Substitutions in a nanobody against a Nakamurella ABM domain-containing protein

The starting design is a nanobody that lies across both strands and helices of its target, an ABM domain-containing protein from Nakamurella.

Target sequence: MTGSGPRDVTYRRWRLRPGVPAEAVRDLLRARIAPHYRTLDPAVELDLEQLQDAAAVLAIARWPDRTSYDRATQGPAYQAWLEAYRPILDEWDRLVEFETEWFTRGLL

Starting nanobody: QVQLQESGGGLVQAGGSLRLSCAASGSDRRFYRMGWYRQAPGKQREFVAISRGDRTDYAGSVKGRFTISRDNAKNTVYLQMNSLEPEDTAVYYCNVGGGIPPYWGQGTQVTVSA

Predicted complex (target, then binder):
């Protein structure tokens, strides 16, 4: 009944670069991406799924509260957060290449 | 509330160029992700290009022909479209927003004649 109402979800499909195992992407997400995102919004849910028929992973972010997110992603603190994220993104981009994204809103 | 205004669309002959602009207003918020999507008649909206901070990504069908850029001071994203083909005909939408579904513009029509 309660909770945040409909949840906004971002899906991003990333191709694995040649020779990169999905486990490397998982390890980077677990070790660096998820902890960094928790400093922005501790309630965000991150998930990673490997496609069974392609060398690709699906990164999923489920956001419980858009108002809180909109408030947190502004100002000098957010700019500092983005700067600290850059070396993590450098690592990410060495493992994968962006293919596409889409957005959903939960009905339940 | 964030408002997005696309401009720069129009009619162009195949092989021509257009430059789209999209300015975000109504907030002094900076956006990590700014991007372009398009929707041709009878088709679903599809990804074209995205700017992720200082990084860019492109759909395969436009790579090498289109260039996304941004001006963070103006909170504006651009799409330079070169070597246009009739298959590029669509309404082009900009969006902004990080890990949450983005704010969308109203769209600008690009029509490429043979």
């Amino acid at each position: 009944m309660t909770g945040s109402g409909p949840r906004d979800v971002t899906y991003r499909r990333w191709r694995l670069r040649p020779g990169v195992p999905a486990e490397a992407v998982r390890d980077l997400l677990r070790a660096r991406i998820a902890p960094h995102y928790r400093t922005l919004d501790p309630a965000v849910e991150l998930d990673l799924e490997q496609l069974q028929d392609a060398a690709a992973v699906l990164a999923i972010a489920r956001w419980p509260d858009r108002t809180s997110y909109d408030r947190a992603t502004q100002g000098p603190a957010y700019q500092a957060w983005l700067e600290a994220y850059r070396p993590i993104l450098d690592e990410w981009d060495r493992l994968v290449e962006f293919e596409t994204e889409w957005f959903t809103r939960g009905l339940l | 509330q964030v408002q997005l205004q696309e401009s720069g669309g129009g009619l162009v002959q195949a092989g021509g160029s257009l430059r789209l602009s999209c300015a975000a207003s109504g907030s002094d918020r900076r956006f990590y992700r700014m991007g372009w999507y398009r929707q041709a008649p009878g088709k679903q909206r599809e990804f074209v290009a995205i700017s992720r901070g200082d990084r860019t990504d492109y759909a395969g069908s436009v790579k090498g022909r289109f260039t996304i850029s941004r001006d963070n001071a103006k909170n504006t994203v651009y799409l330079q479209m070169n070597s246009l083909e009739p298959e590029d005909t669509a309404v082009y939408y900009c969006n902004v927003g990080g890990g949450i579904p983005p704010y969308w513009g109203q769209g600008t029509q690009v029509t490429v004649s043979a």

Numbering runs sequentially along each chain, without an antibody scheme. The binder's CDR3 sits against target Arg66, Tyr69 and Phe103, while CDR1 reaches target Asp70 and Leu82. CDR2 pairs charges with target Arg86, Asp90 and Asp93, and the framework meets the strand around target Phe98. The structures and the effect of each sequence change are computed, not measured.

Each candidate makes one substitution in the current lead, which is initially the starting design.

1. Q: Binder Ile100 in CDR3 packs against target Asp8, Trp63, Arg66 and Tyr69. What is phenylalanine in its place predicted to do to binding? A: Weaken it. The nanobody docks differently, with the ring against target Leu89. The original niche probably suits a smaller, branched side chain.

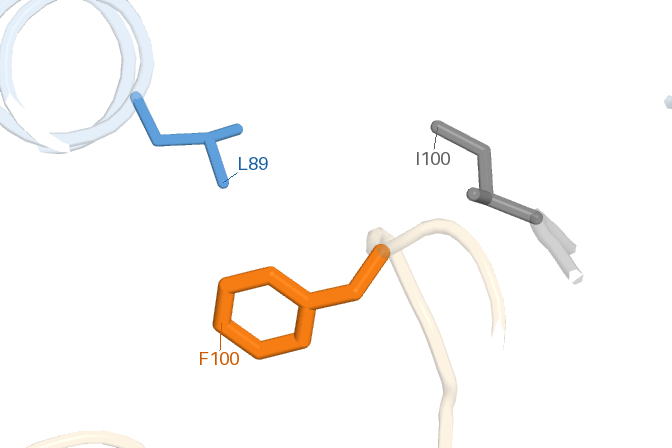
Phenylalanine (orange) in place of Ile100 (gray, old binder overlaid on the new pose), with target Leu89 (blue). These views use one predicted model apiece and draw its polar contacts as dashes; a bond that most other predictions lack is treated as absent in the text.

2. Q: Binder Arg55 in CDR2 rests on target Leu89 and forms salt bridges with target Asp90 and Asp93. Is phenylalanine in its place predicted to enhance binding? A: No, to reduce it greatly. No reliable pose emerges. A bulky, nonpolar ring is probably a poor neighbor for two carboxylates.

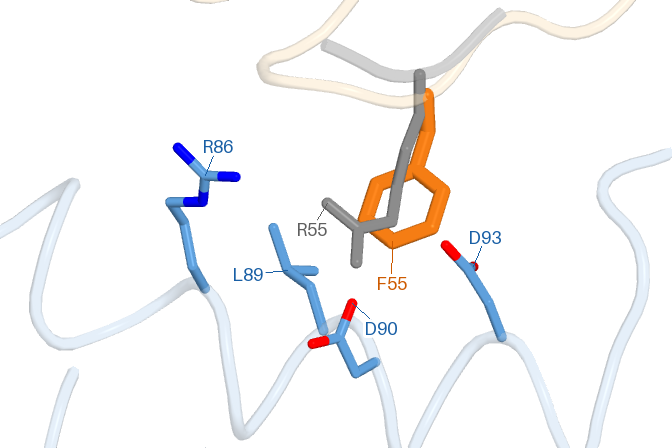
Phenylalanine in place of Arg55, overlaid on the earlier pose, with target Arg86, Leu89, Asp90 and Asp93.

3. Q: Binder Tyr32 in CDR1 lies against target Leu82 and Leu89. Is arginine in its place expected to make the binder stickier? A: No, less sticky. In a different pose, the arginine hydrogen-bonds to the backbone of target Phe98. The leucine patch likely prefers a ring to a charge.

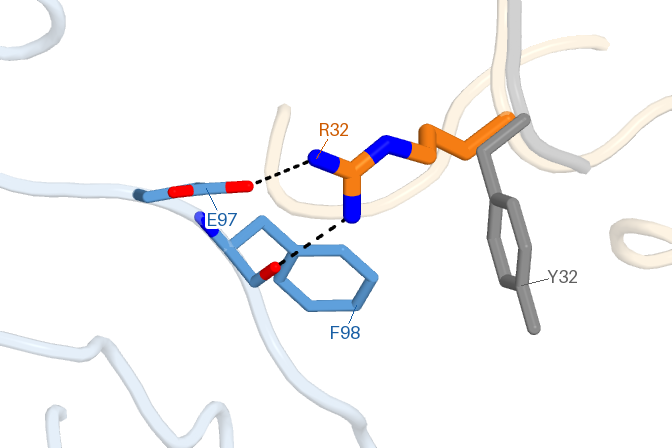
Arginine in place of Tyr32, old binder overlaid, with target Glu97 and Phe98.

4. Q: With isoleucine in place of the same Tyr32, is the nanobody predicted to bind less or more avidly than the current lead? A: Less avidly. Isoleucine touches target Leu82 and Tyr85 but misses Leu89, and binder Lys63 loses its salt bridge to target Glu97. Hydrophobicity alone seems insufficient without the ring's reach.

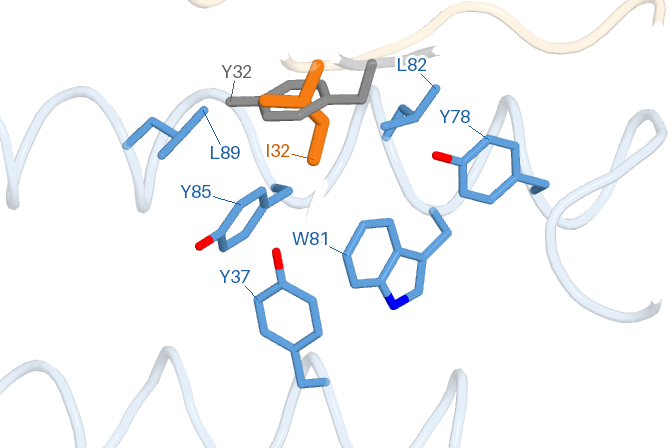
Isoleucine in place of Tyr32, with target Leu82, Tyr85 and Leu89.

5. Q: What predicted effect does serine have in place of Arg55, the partner of target Asp90 and Asp93? A: Almost none. The pose changes, however, and serine makes no lasting contact. A small polar residue appears tolerable, though the altered docking leaves the value of the salt bridges uncertain.

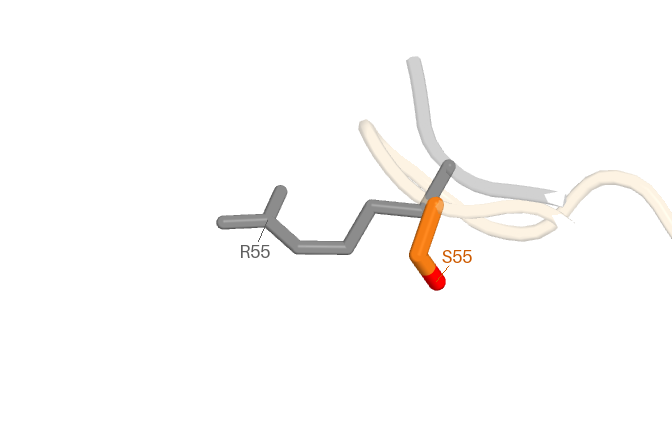
Serine in place of Arg55, old binder overlaid, with no target residue near enough to draw.

6. Q: Binder Arg52 in CDR2 packs against target Trp14 and pairs with target Asp93. Is lysine in its place predicted to enhance binding? A: No, to reduce it sharply. The complex has no convincing arrangement. Since the charge is retained, arginine's length and flat guanidinium group may be what matter.

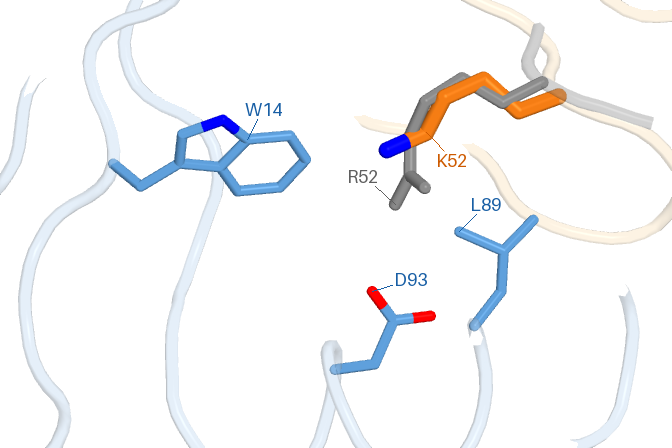
Lysine in place of Arg52, with target Trp14, Leu89 and Asp93.

7. Q: Binder Ser27 in CDR1 has no consistent target contact. Is asparagine in its place expected to make the binder stickier? A: No, about as sticky. The nanobody sits differently and the asparagine only grazes target Arg86, probably too lightly to matter.

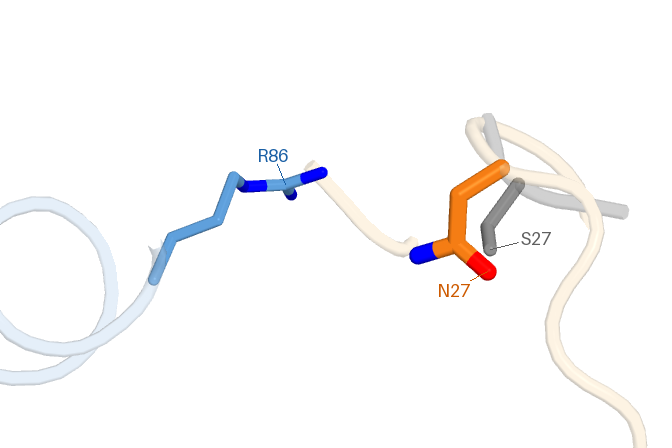
Asparagine in place of Ser27, old binder overlaid, with target Arg86.

8. Q: Binder Ile50 in CDR2 packs against target Phe98. With alanine in its place, is predicted binding less or more avid? A: About equally avid. Alanine loses the contact, suggesting that hydrophobic bulk here contributes little.

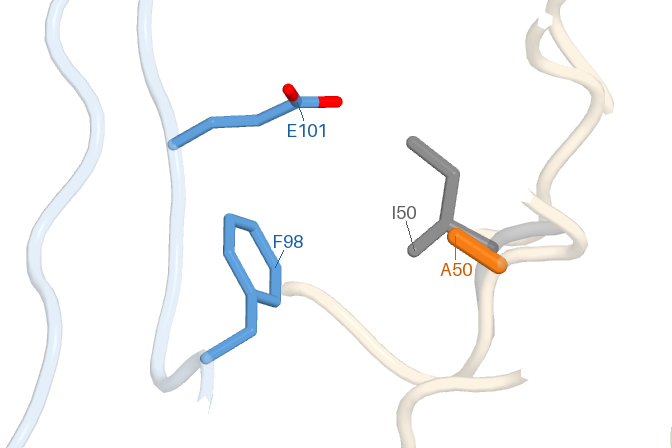
Alanine in place of Ile50, with target Phe98 and Glu101.

9. Q: Binder Arg29 in CDR1 forms a salt bridge with target Asp70, hydrogen-bonds to target Thr73 and touches target Gln74. What is leucine in its place predicted to do? A: Weaken binding. Leucine finds no stable partner. Binder Tyr103 gains contact with target Arg66, but binder Tyr32 leaves both target leucines and binder Arg33 stops packing against target Arg12. Arginine's polar bonds likely help anchor CDR1.

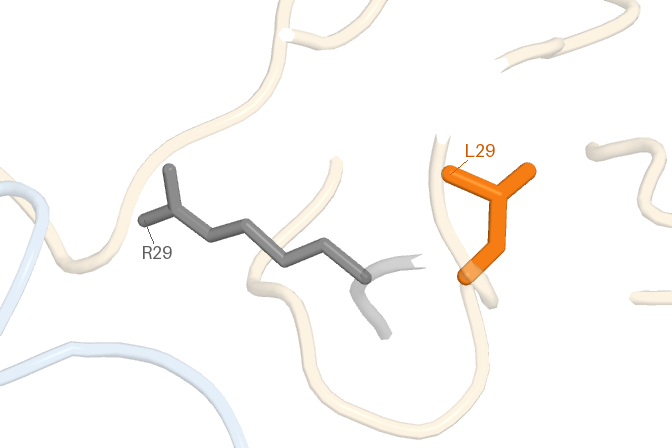
Leucine in place of Arg29, old binder overlaid, with no target residue near enough to draw.

10. Q: Is glutamate in place of Arg55, beside target Asp90 and Asp93, predicted to enhance binding? A: No, to reduce it greatly. No dependable pose is found, plausibly because the new negative charge repels both aspartates.

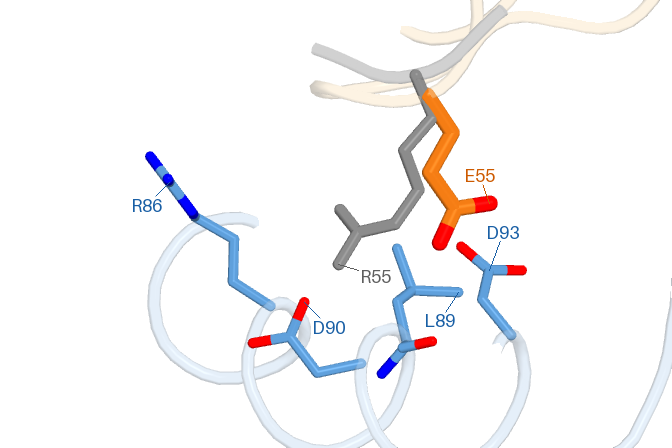
Glutamate in place of Arg55, overlaid on the earlier pose, with target Arg86, Leu89, Asp90 and Asp93.

11. Q: Binder Arg30 in CDR1 only brushes target Gln79. Is asparagine in its place expected to make the binder stickier? A: No, it is essentially unchanged. Asparagine makes the same glancing contact, so the position seems peripheral.

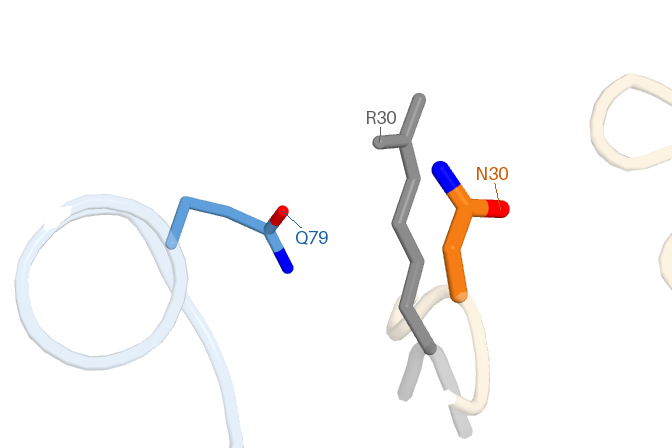
Asparagine in place of Arg30, with target Gln79.

12. Q: Binder Arg33 in CDR1 pairs with target Glu101 but also presses against the like-charged target Arg12. With phenylalanine in its place, is predicted binding less or more avid? A: About equally avid. The ring packs against target Arg12. Losing an attraction and a repulsion together may roughly cancel out.

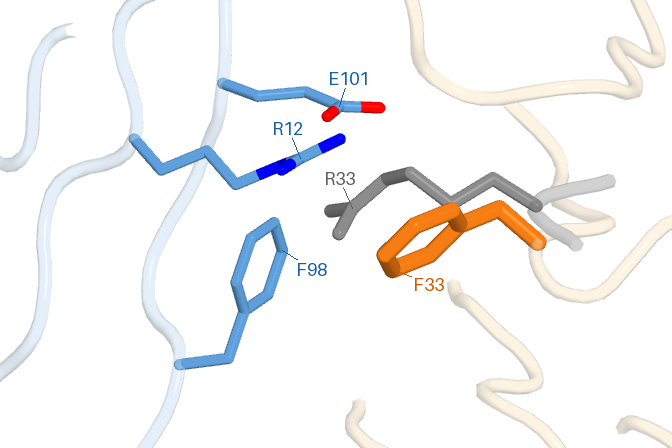
Phenylalanine in place of Arg33, with target Arg12, Phe98 and Glu101.

13. Q: Binder Pro102 in CDR3 touches target Phe103. What is methionine in its place predicted to do to binding? A: Strengthen it greatly, making this candidate the current lead. Methionine packs against target Arg66, Tyr69 and Asp70, and its backbone hydrogen-bonds to Arg66. Its long, flexible side chain probably fills space along this helix that proline cannot reach. Elsewhere, binder Tyr37 gains target Phe103 and binder Gly99 gains a backbone bond to target Arg12. Some packing by binder Tyr32, Arg33 and Arg52 is lost, and Arg52 moves near the like-charged target Arg12.

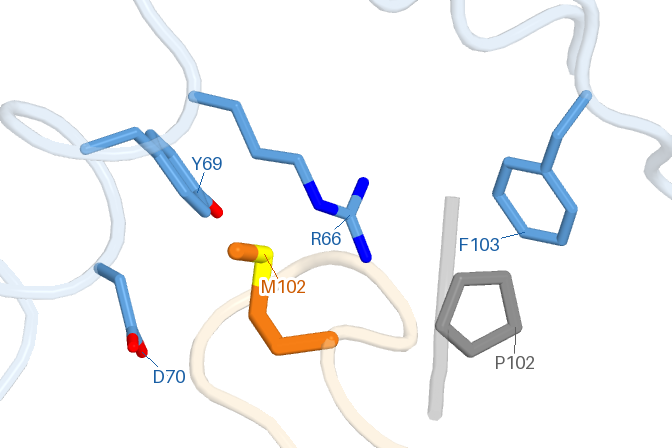
Methionine in place of Pro102, with target Arg66, Tyr69, Asp70 and Phe103.

14. Q: In the Met102 lead, binder Arg33 still pairs with target Glu101 near target Arg12. Is histidine in its place predicted to enhance binding? A: No, to reduce it sharply. The pose shifts and histidine meets target Phe103. Binder Gly99 loses its bond to target Tyr69, and binder Tyr103 its packing against target Asp70. The disturbance to CDR3 may be responsible, but the contacts do not explain why phenylalanine is tolerated in the starting design.

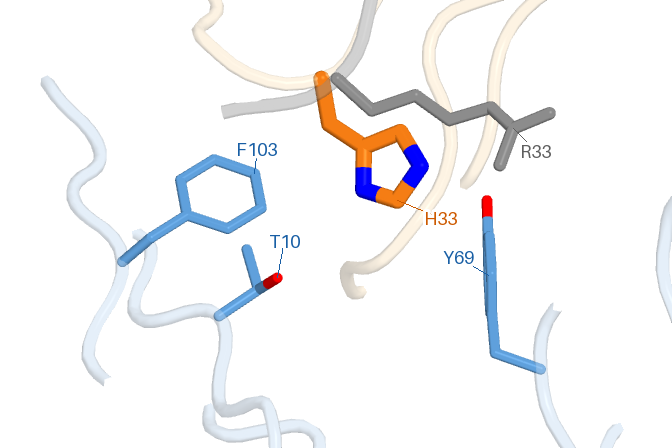
Histidine in place of Arg33, old binder overlaid, with target Thr10, Tyr69 and Phe103.

15. Q: Binder Gly99 in CDR3 makes backbone hydrogen bonds with target Arg12 and Tyr69. Is arginine in its place expected to make the binder stickier? A: No, less sticky. Arginine keeps both bonds, hydrogen-bonds to target Tyr37 and packs against target Tyr69 and Trp81. It also puts positive charge near target Arg12, which may outweigh these gains even though binder Arg52 moves away from that residue.

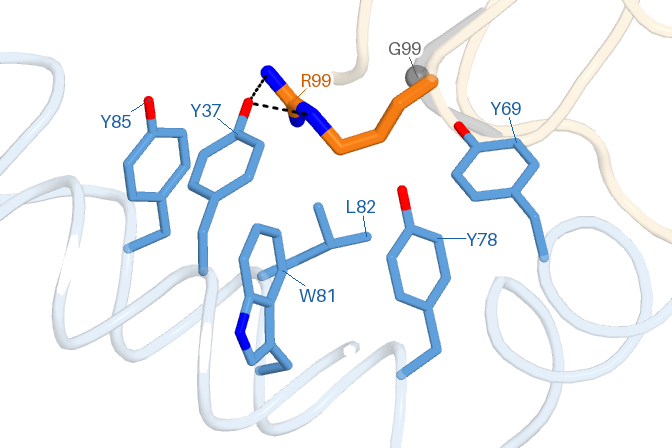
Arginine in place of Gly99, with target Tyr37, Tyr69 and Trp81.

16. Q: Binder Ile50 now touches target Phe98 and Glu101. With glutamine in its place, is predicted binding less or more avid? A: More avid, and this candidate, carrying Gln50 and Met102, becomes the current lead. Glutamine keeps only the Phe98 contact. Binder Arg52 leaves target Arg12 for target Trp14 and Asp93, and binder Tyr32 regains target Leu89. The benefit probably comes from these neighbors settling, consistent with alanine's hint that position 50 itself supplies little grip.

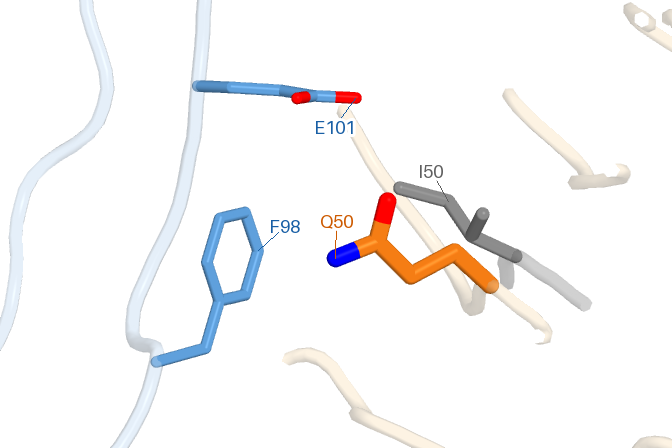
Glutamine in place of Ile50, with target Phe98 and Glu101.

17. Q: Binder Arg55 still forms salt bridges with target Asp90 and Asp93. What predicted effect does lysine have in its place? A: Almost none, so the current lead stands. Lysine pairs with Asp90 and rests against Asp93, while binder Arg29 gains a hydrogen bond to the backbone of target Asp70. Either positive side chain seems to suit this acidic patch.

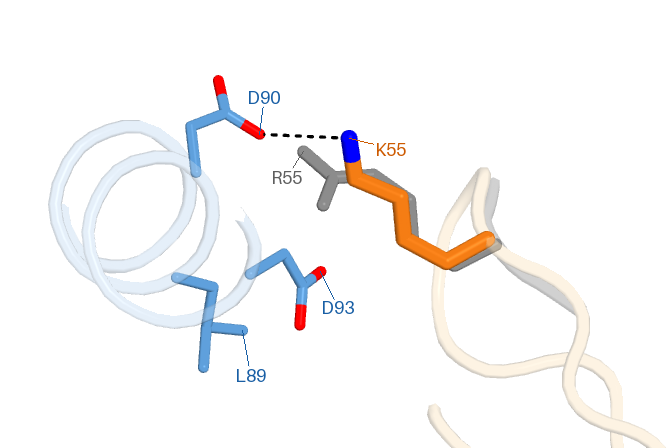
Lysine in place of Arg55, with target Leu89, Asp90 and Asp93.

The best design overall has methionine in place of Pro102 and glutamine in place of Ile50. It is predicted to bind far better than the starting design, with a confidently modelled interface.

Final nanobody: QVQLQESGGGLVQAGGSLRLSCAASGSDRRFYRMGWYRQAPGKQREFVAQSRGDRTDYAGSVKGRFTISRDNAKNTVYLQMNSLEPEDTAVYYCNVGGGIPMYWGQGTQVTVSA

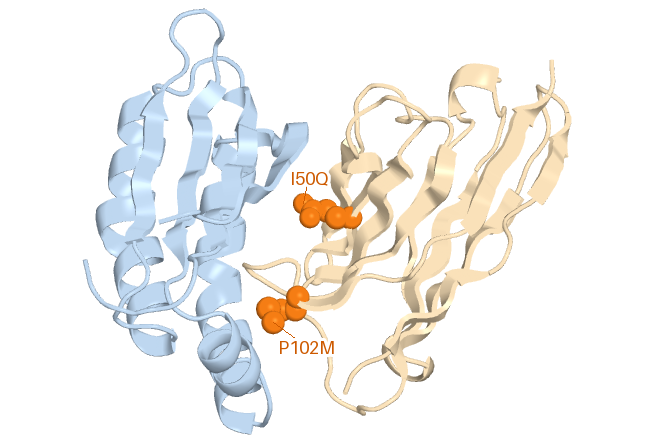
The final complex, with the target pale blue, the binder pale orange and the substituted side chains as orange spheres.

The predictions favor a CDR3 fitted closely to target Arg66, Tyr69 and Asp70, with flexible, hydrophobic methionine at binder position 102, branched isoleucine at 100 and glycine at 99. In CDR1, they favor Arg29 for target Asp70 and Thr73, and aromatic Tyr32 across target Leu82 and Leu89. In CDR2, they favor polar Gln50 beside target Phe98, and arginine rather than lysine at 52 for target Trp14 and Asp93. Binder position 55 accepts either positive residue opposite target Asp90 and Asp93, while serine holds level only in another pose.

They disfavor glutamate or phenylalanine at binder position 55, phenylalanine at 100, histidine at 33 and arginine at 99, where added contacts come with a like charge beside target Arg12.